Client: Which surface of the target does this minibinder cover? The target is bacterial small ribosomal subunit protein bS6, and the binder has 64 residues.

Target sequence: MASSYRAIVVLNPTLGDEGLTALTDSIKAKVESSATIDSLDVLGMKQLAYEIEDQRNGYYVQINFTAEGDFPSELERVLNITDGVLRYLVVRIGE

Starting design: SPYFEGLGFNDERLKELFVRYVREGGKREILEEMVRAIRKITPDSEAEAYESLREIIDEYYKNQ

Predicted complex (target, then binder):
């Protein structure tokens, strides 16, 4: 049974424009490998409410996807160990 | 120790609040702090933050 999920990922601005694009594409590819992307929105640079790793800004990406089983947990694990990811929130949508 | 794992987020303040929320029996004041904490790391409205928290909390207790 597949469920819908929303992921917000906050990337480190020190990656620069090319690094941010490459990391966004890498995350997109990871999601596509095991799930269906329903939408992906680059929200862009936003000021953080507090500094994270000496950054006052973050680069925000939102991905809505449909996935089965344990993929959302696998995505969390990958994001936890991915350099350049400052914060994430992965939540099931609905119900 | 520490914080619950596998909740779907890595923000330390939100983890601390979630642990307190569970341990103190679901206090409204802590829920309100979690809404504010989610809104600091997402572009969510207040309503969207409450919905996200509801799903996170429901999933946590479903897996007890």
């Amino acid at each position: 049974m597949a469920s819908s999920y929303r992921a917000i990922v906050v990337l480190n601005p020190t990656l620069g424009d090319e690094g941010l694009t490459a990391l966004t594409d890498s995350i997109k590819a990871k999601v596509e490998s095991s799930a269906t992307i329903d939408s992906l929105d680059v929200l862009g640079m936003k000021q953080l409410a507090y500094e994270i790793e000496d950054q006052r800004n973050g680069y925000y990406v939102q991905i809505n996807f449909t996935a089965e089983g344990d993929f959302p947990s696998e995505l969390e694990r990958v994001l936890n160990i991915t350099d350049g990811v400052l914060r994430y929130l992965v939540v099931r949508i609905g119900e | 120790s520490p914080y619950f794992e596998g909740l779907g987020f890595n923000d330390e303040r939100l983890k601390e609040l979630f642990v307190r929320y569970v341990r103190e029996g679901g206090k409204r004041e802590i829920l309100e702090e979690m809404v504010r904490a989610i809104r600091k790391i997402t572009p969510d409205s207040e309503a969207e933050a409450y919905e996200s928290l509801r799903e996170i909390i429901d999933e946590y207790y479903k897996n007890q």

Consultant: It lies across the target's strands, where hydrophobic side chains mix with arginines, and reaches a neighbouring helix and loop. All structures and outcomes here are computed, with each effect taken from a prediction model's rating of the interface and none confirmed by experiment. Each variant is compared with the incumbent, the best design so far.

Client: What does I41V do? Binder Ile41, in helix 2, only grazes target Ile8, Val10, Tyr50, Tyr60 and Arg87.

Consultant: Predicted binding is greatly reduced, and the variant has no reliable placement on the target. Valine is one carbon smaller, so the reach of isoleucine may matter more than its light contacts suggest.

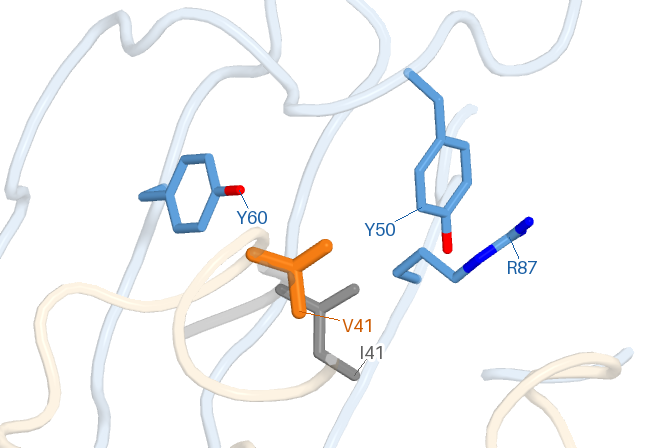
I41V overlaid on the incumbent's pose, with the old side chain gray, the new one orange and target Tyr50, Tyr60 and Arg87 blue. Each close-up shows one of several predicted models, with close polar atoms joined by dashes; a bond that most other predictions lack is treated as absent in the text.

Client: And G8D? The backbone of this binder loop glycine hydrogen-bonds to target Glu76 and the backbone of Val90.

Consultant: The substitution is predicted to be severely damaging. No dependable pose emerges. A side chain probably crowds this close backbone approach, and a negative one could also repel Glu76.

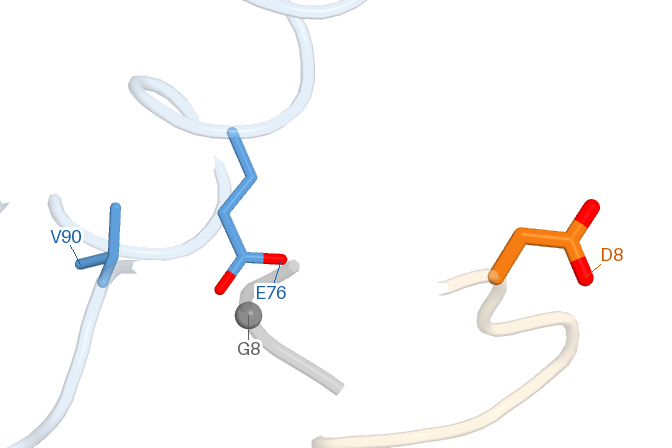
G8D overlaid on the incumbent's pose, near target Glu76 and Val90.

Client: What about N10I with D11M, in the same loop? Binder Asn10 hydrogen-bonds to the backbone of target Leu86 and Tyr88 and rests against Arg87 and Tyr88. Binder Asp11 hydrogen-bonds to target Tyr50 and forms a salt bridge with Arg87.

Consultant: This variant is far inferior by the score, with its placement uncertain. Hydrophobic side chains cannot make those polar bonds, a likely cause, though the two effects cannot be separated.

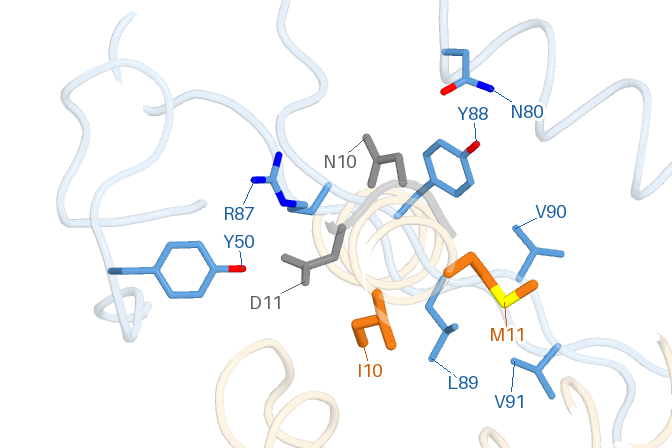
N10I and D11M overlaid on the incumbent's pose, near target Tyr50, Arg87 and Tyr88.

Client: How does I41M with P43F fare? Binder Ile41 has those light contacts, and loop residue Pro43 sits against target Ile8 and Leu43.

Consultant: It underperforms badly in silico and finds no convincing pose. Either larger side chain might fit poorly, or the loop might miss proline's rigidity.

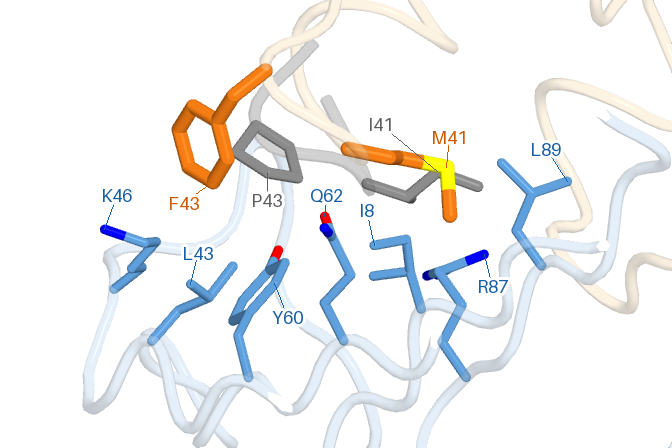
I41M and P43F near target Ile8, Leu43, Tyr60 and Arg87.

Client: Suppose D11K alone replaces the binder aspartate that pairs with target Tyr50 and Arg87?

Consultant: That is predicted to impair binding sharply, leaving no trustworthy pose. Lysine would bring a positive charge beside Arg87, plausibly turning attraction into repulsion.

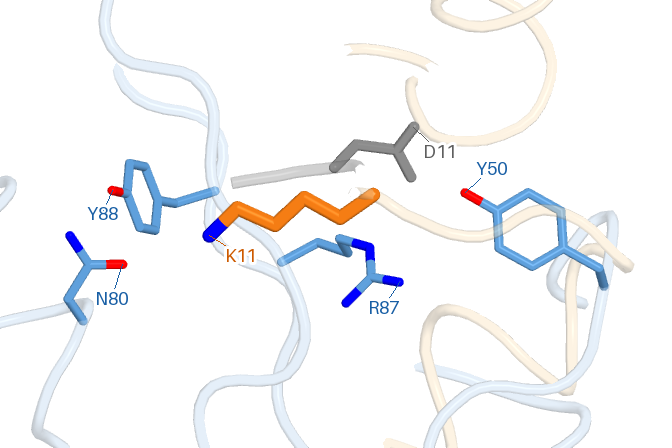
D11K overlaid on the incumbent's pose, near target Tyr50 and Arg87.

Client: And F9M with P43K? In the binder's loops, Phe9 leans on target Leu89, and Pro43 on target Ile8 and Leu43.

Consultant: Predicted binding is much reduced, and the binder's position is unresolved. Losing the aromatic ring or putting a charge against hydrophobic residues could each be responsible.

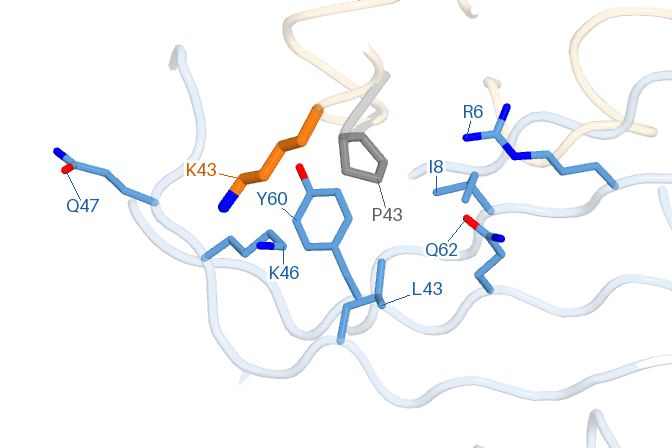
P43K overlaid on the incumbent's pose, near target Arg6, Ile8 and Leu43.

Client: What happens with D44M and E55T? Binder Asp44, in a loop, forms a salt bridge with target Arg6, and Glu55, in helix 3, forms one with target Arg92.

Consultant: The pair is inferior by the score, so the starting design remains the incumbent. The pose is uncertain. Neither new residue can form a salt bridge, but which substitution causes the decline is unclear.

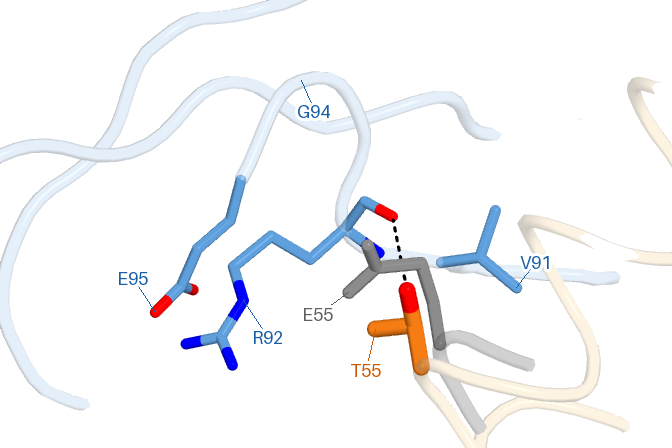
E55T near target Val91, Arg92 and Gly94.

Client: What of T42F? Binder Thr42, in the loop after helix 2, contacts target Ile8 and Leu89.

Consultant: It outperforms the incumbent in silico by a wide margin and is carried forward. Phe42 keeps both contacts and adds target Arg87 and Tyr88. Binder Arg13 and Ile41 now also rest on target Tyr50, and the Ile41 backbone hydrogen-bonds to target Tyr60. The ring probably fills space that threonine leaves open, settling its neighbours against the target.

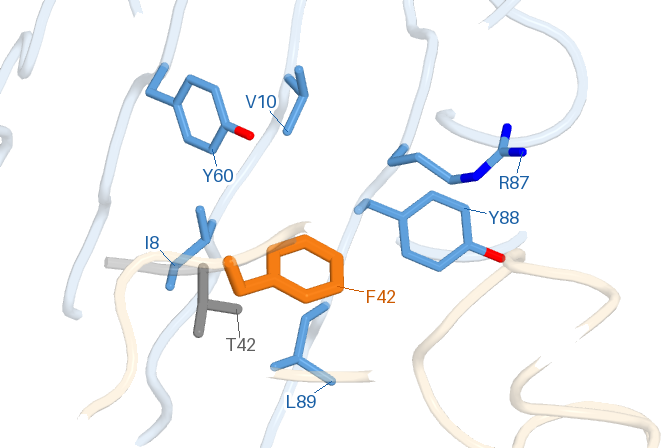
T42F among target Ile8, Arg87, Tyr88 and Leu89.

Client: On that incumbent, what does E55S do? Binder Glu55 has its salt bridge to target Arg92 and touches Gly94.

Consultant: It is predicted to be tolerated, with essentially no change, and is not adopted. Ser55 hydrogen-bonds to the backbone of Arg92, which may offset the lost salt bridge.

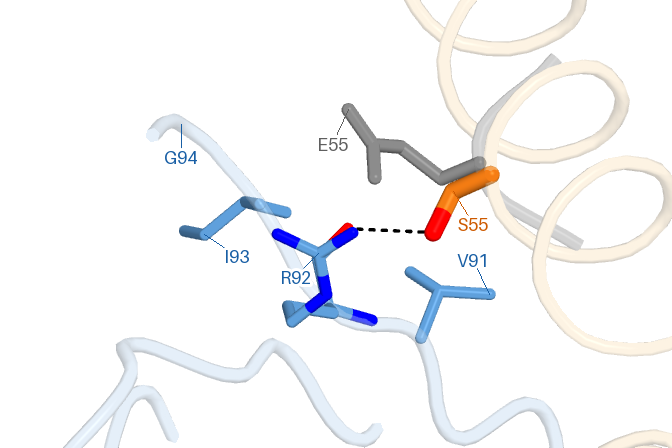
E55S beside target Arg92 and Gly94.

Client: How about G8I, at the binder glycine whose backbone bonds to target Glu76 and Val90?

Consultant: It is far inferior by the score. The isoleucine keeps the Val90 bond and contacts target Pro72, Glu76 and Tyr88, but the Glu76 hydrogen bond goes and the binder shifts. Binder Gly6, Leu7 and Glu48 gain contacts with target Arg92, Val91 and Arg6 respectively, while binder Pro43 leaves target Ile8 and Tyr60, and Asp44 loses its salt bridge. Making room for a side chain seems to disturb the wider fit.

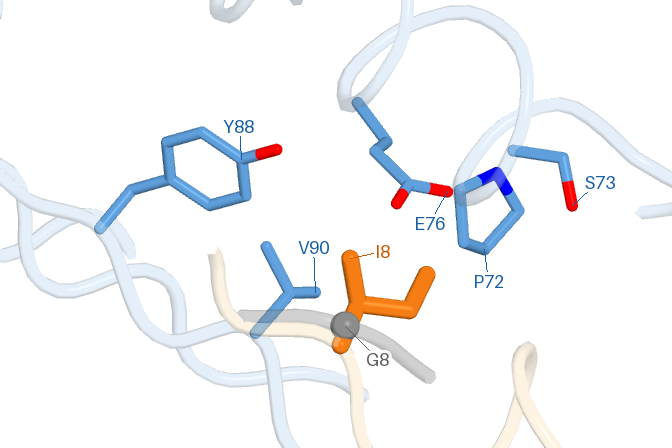
G8I near target Pro72, Glu76, Tyr88 and Val90.

Client: And I41V with Phe42 present? Binder Ile41 now lies against target Tyr50 and Arg87, with its backbone bonded to Tyr60.

Consultant: The substitution is predicted to be highly damaging. Valine retains all those partners, so the contacts do not explain the result. It may fill the space less completely.

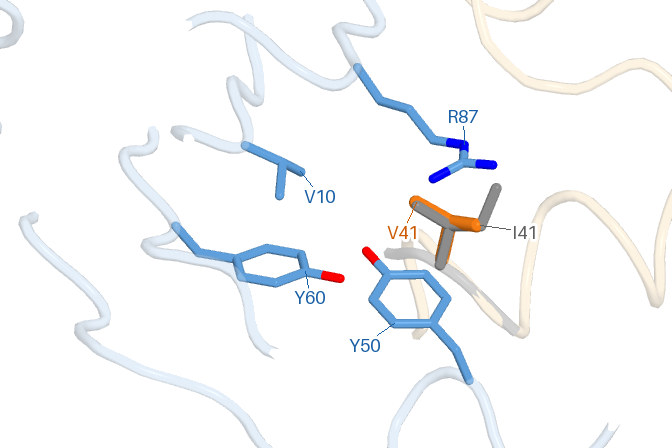
I41V among target Tyr50, Tyr60 and Arg87.

Client: What does E55D do, where the binder's glutamate reaches target Arg92 and Gly94?

Consultant: Predicted binding is reduced. Asp55 merely brushes target Arg92, Ile93 and Gly94. It appears too short for the salt bridge, and it lacks the backbone bond that serine makes.

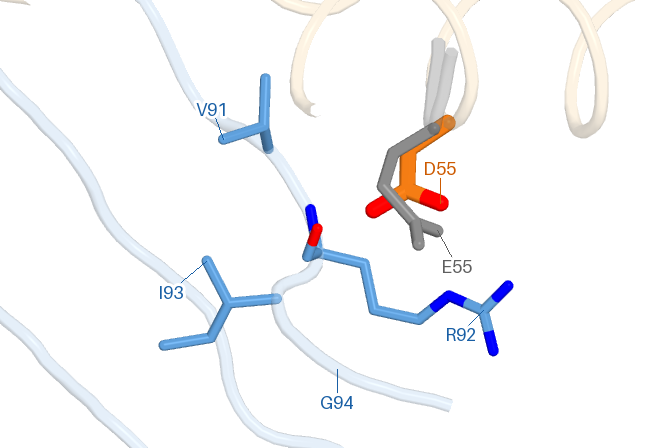
E55D beside target Arg92, Ile93 and Gly94.

Client: And N10D, at the binder asparagine that bonds to the backbone of target Leu86 and Tyr88?

Consultant: It underperforms heavily in silico, with no credible placement. Asparagine's amide can donate hydrogen bonds to backbone carbonyls. Aspartate's side chain, like the earlier isoleucine's, cannot, which likely explains the loss.

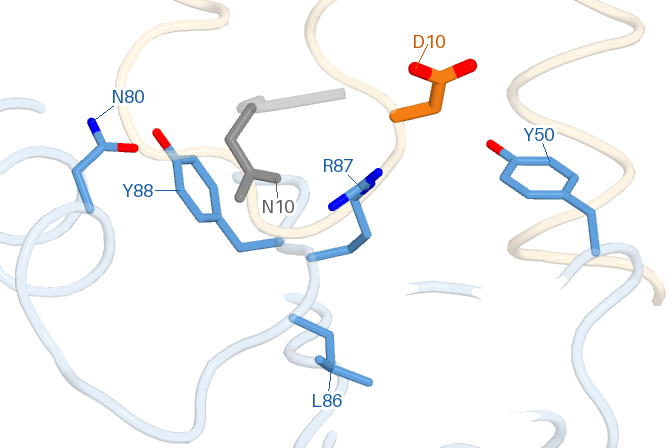
N10D overlaid on the incumbent's pose, near target Leu86, Arg87 and Tyr88.

Client: What about E12P together with E55S? Binder Glu12, in helix 1, has no consistent target contact, while Glu55 meets target Arg92 and Gly94.

Consultant: This variant is superior by the score, and both substitutions join T42F in the incumbent. Pro12 just skims target Arg87, and Ser55 again bonds to the Arg92 backbone. Since E55S alone is neutral, the gain points to proline, alone or in combination. It may stiffen the start of helix 1 beside the binding loop.

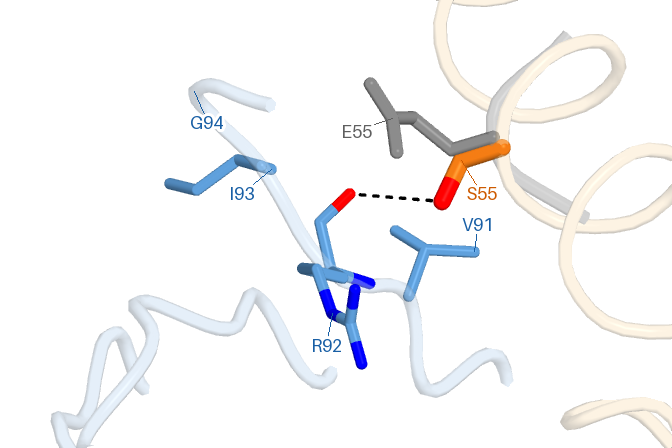
E55S near target Val91, Arg92 and Gly94.

Client: How does L7K fare? Binder Leu7, a loop residue, hydrogen-bonds to target Glu76 through its backbone.

Consultant: It is predicted to impair binding severely, and no reliable pose is found. Lysine could offer the same backbone bond, so that contact is no explanation. Perhaps leucine helps hold the loop's shape.

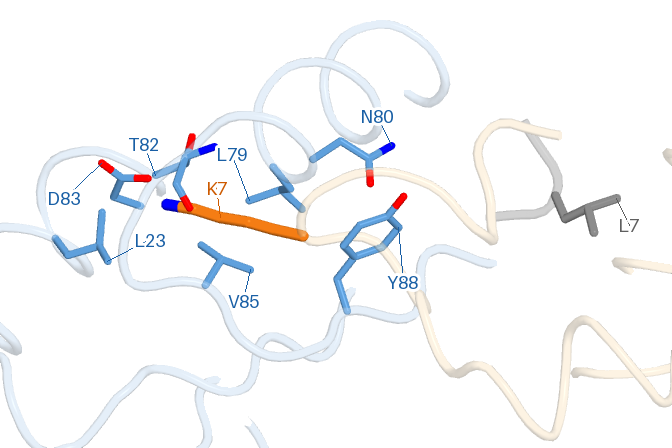
L7K overlaid on the incumbent's pose, with target Leu79, Asn80 and Tyr88.

Client: And F9W, where the binder's ring rests on target Leu89?

Consultant: Predicted binding is strongly reduced. Trp9 still meets Leu89, so the cause is not evident from the contacts. The larger ring may strain the surrounding loop.

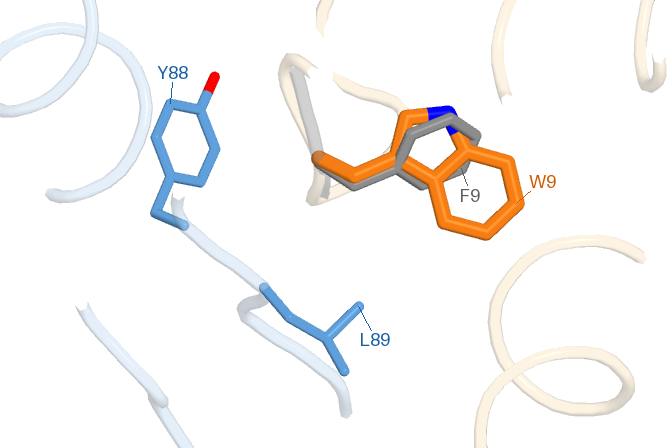
F9W beside target Tyr88 and Leu89.

Client: What does D44M do alone, replacing the binder aspartate that forms a salt bridge with target Arg6?

Consultant: It is predicted to be advantageous and is kept. Met44 makes only glancing contact with target Ile8 and Leu89, which hardly explains the gain. Binder Glu48 pairs with target Arg6 in this design, possibly making the aspartate dispensable. The earlier decline with D44M and E55T could therefore reflect the threonine or the different background.

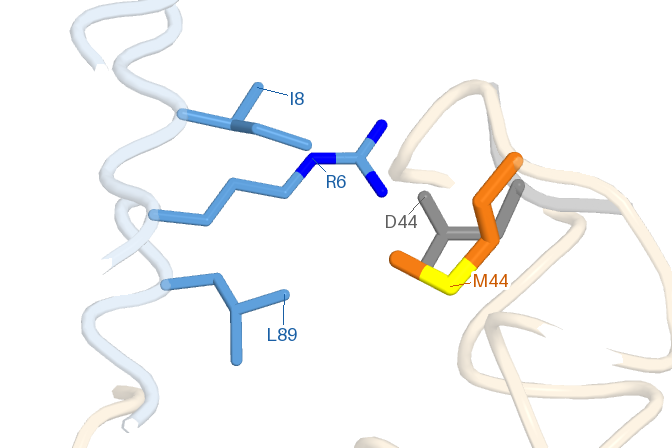
D44M near target Arg6, Ile8 and Leu89.

Client: Which design ranks highest overall?

Consultant: The one carrying E12P, T42F, D44M and E55S. Its predicted binding is greatly improved over the start, and its interface is modelled with confidence.

Final design: SPYFEGLGFNDPRLKELFVRYVREGGKREILEEMVRAIRKIFPMSEAEAYESLRSIIDEYYKNQ

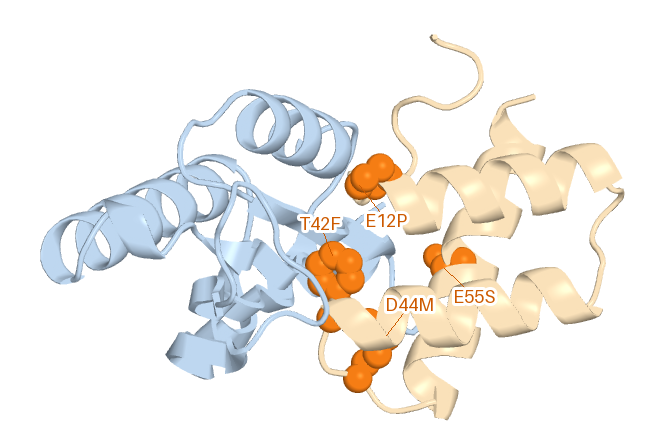
The final complex, with the target pale blue, the binder pale orange and side chains that differ from the start as orange spheres.

Client: So what does this target want from a binder?

Consultant: The predictions favor two closely fitted binder loops. One uses Gly8 for backbone bonds to target Glu76 and Val90, Phe9 against target Leu89, the Asn10 amide for the target backbone, and a negative Asp11 for target Tyr50 and Arg87. The other places aromatic Phe42 on the patch around target Ile8 and Leu89, flanked by binder Ile41 and Pro43.

Along helix 3, binder Ser52 and Ile56 cover target Val91, while binder Glu48 and Glu59 pair with target Arg6 and Arg92, though no variant tests these. Binder position 55 accepts glutamate or serine better than aspartate. Proline at 12 and methionine at 44 are favored in the backgrounds tried, despite little direct contact.

In the binder, the predictions argue against a side chain at 8, lysine at 7 or 11, tryptophan at 9, aspartate at 10 and valine at 41. At the centre of this interface, even a chemically similar replacement can carry a large predicted cost.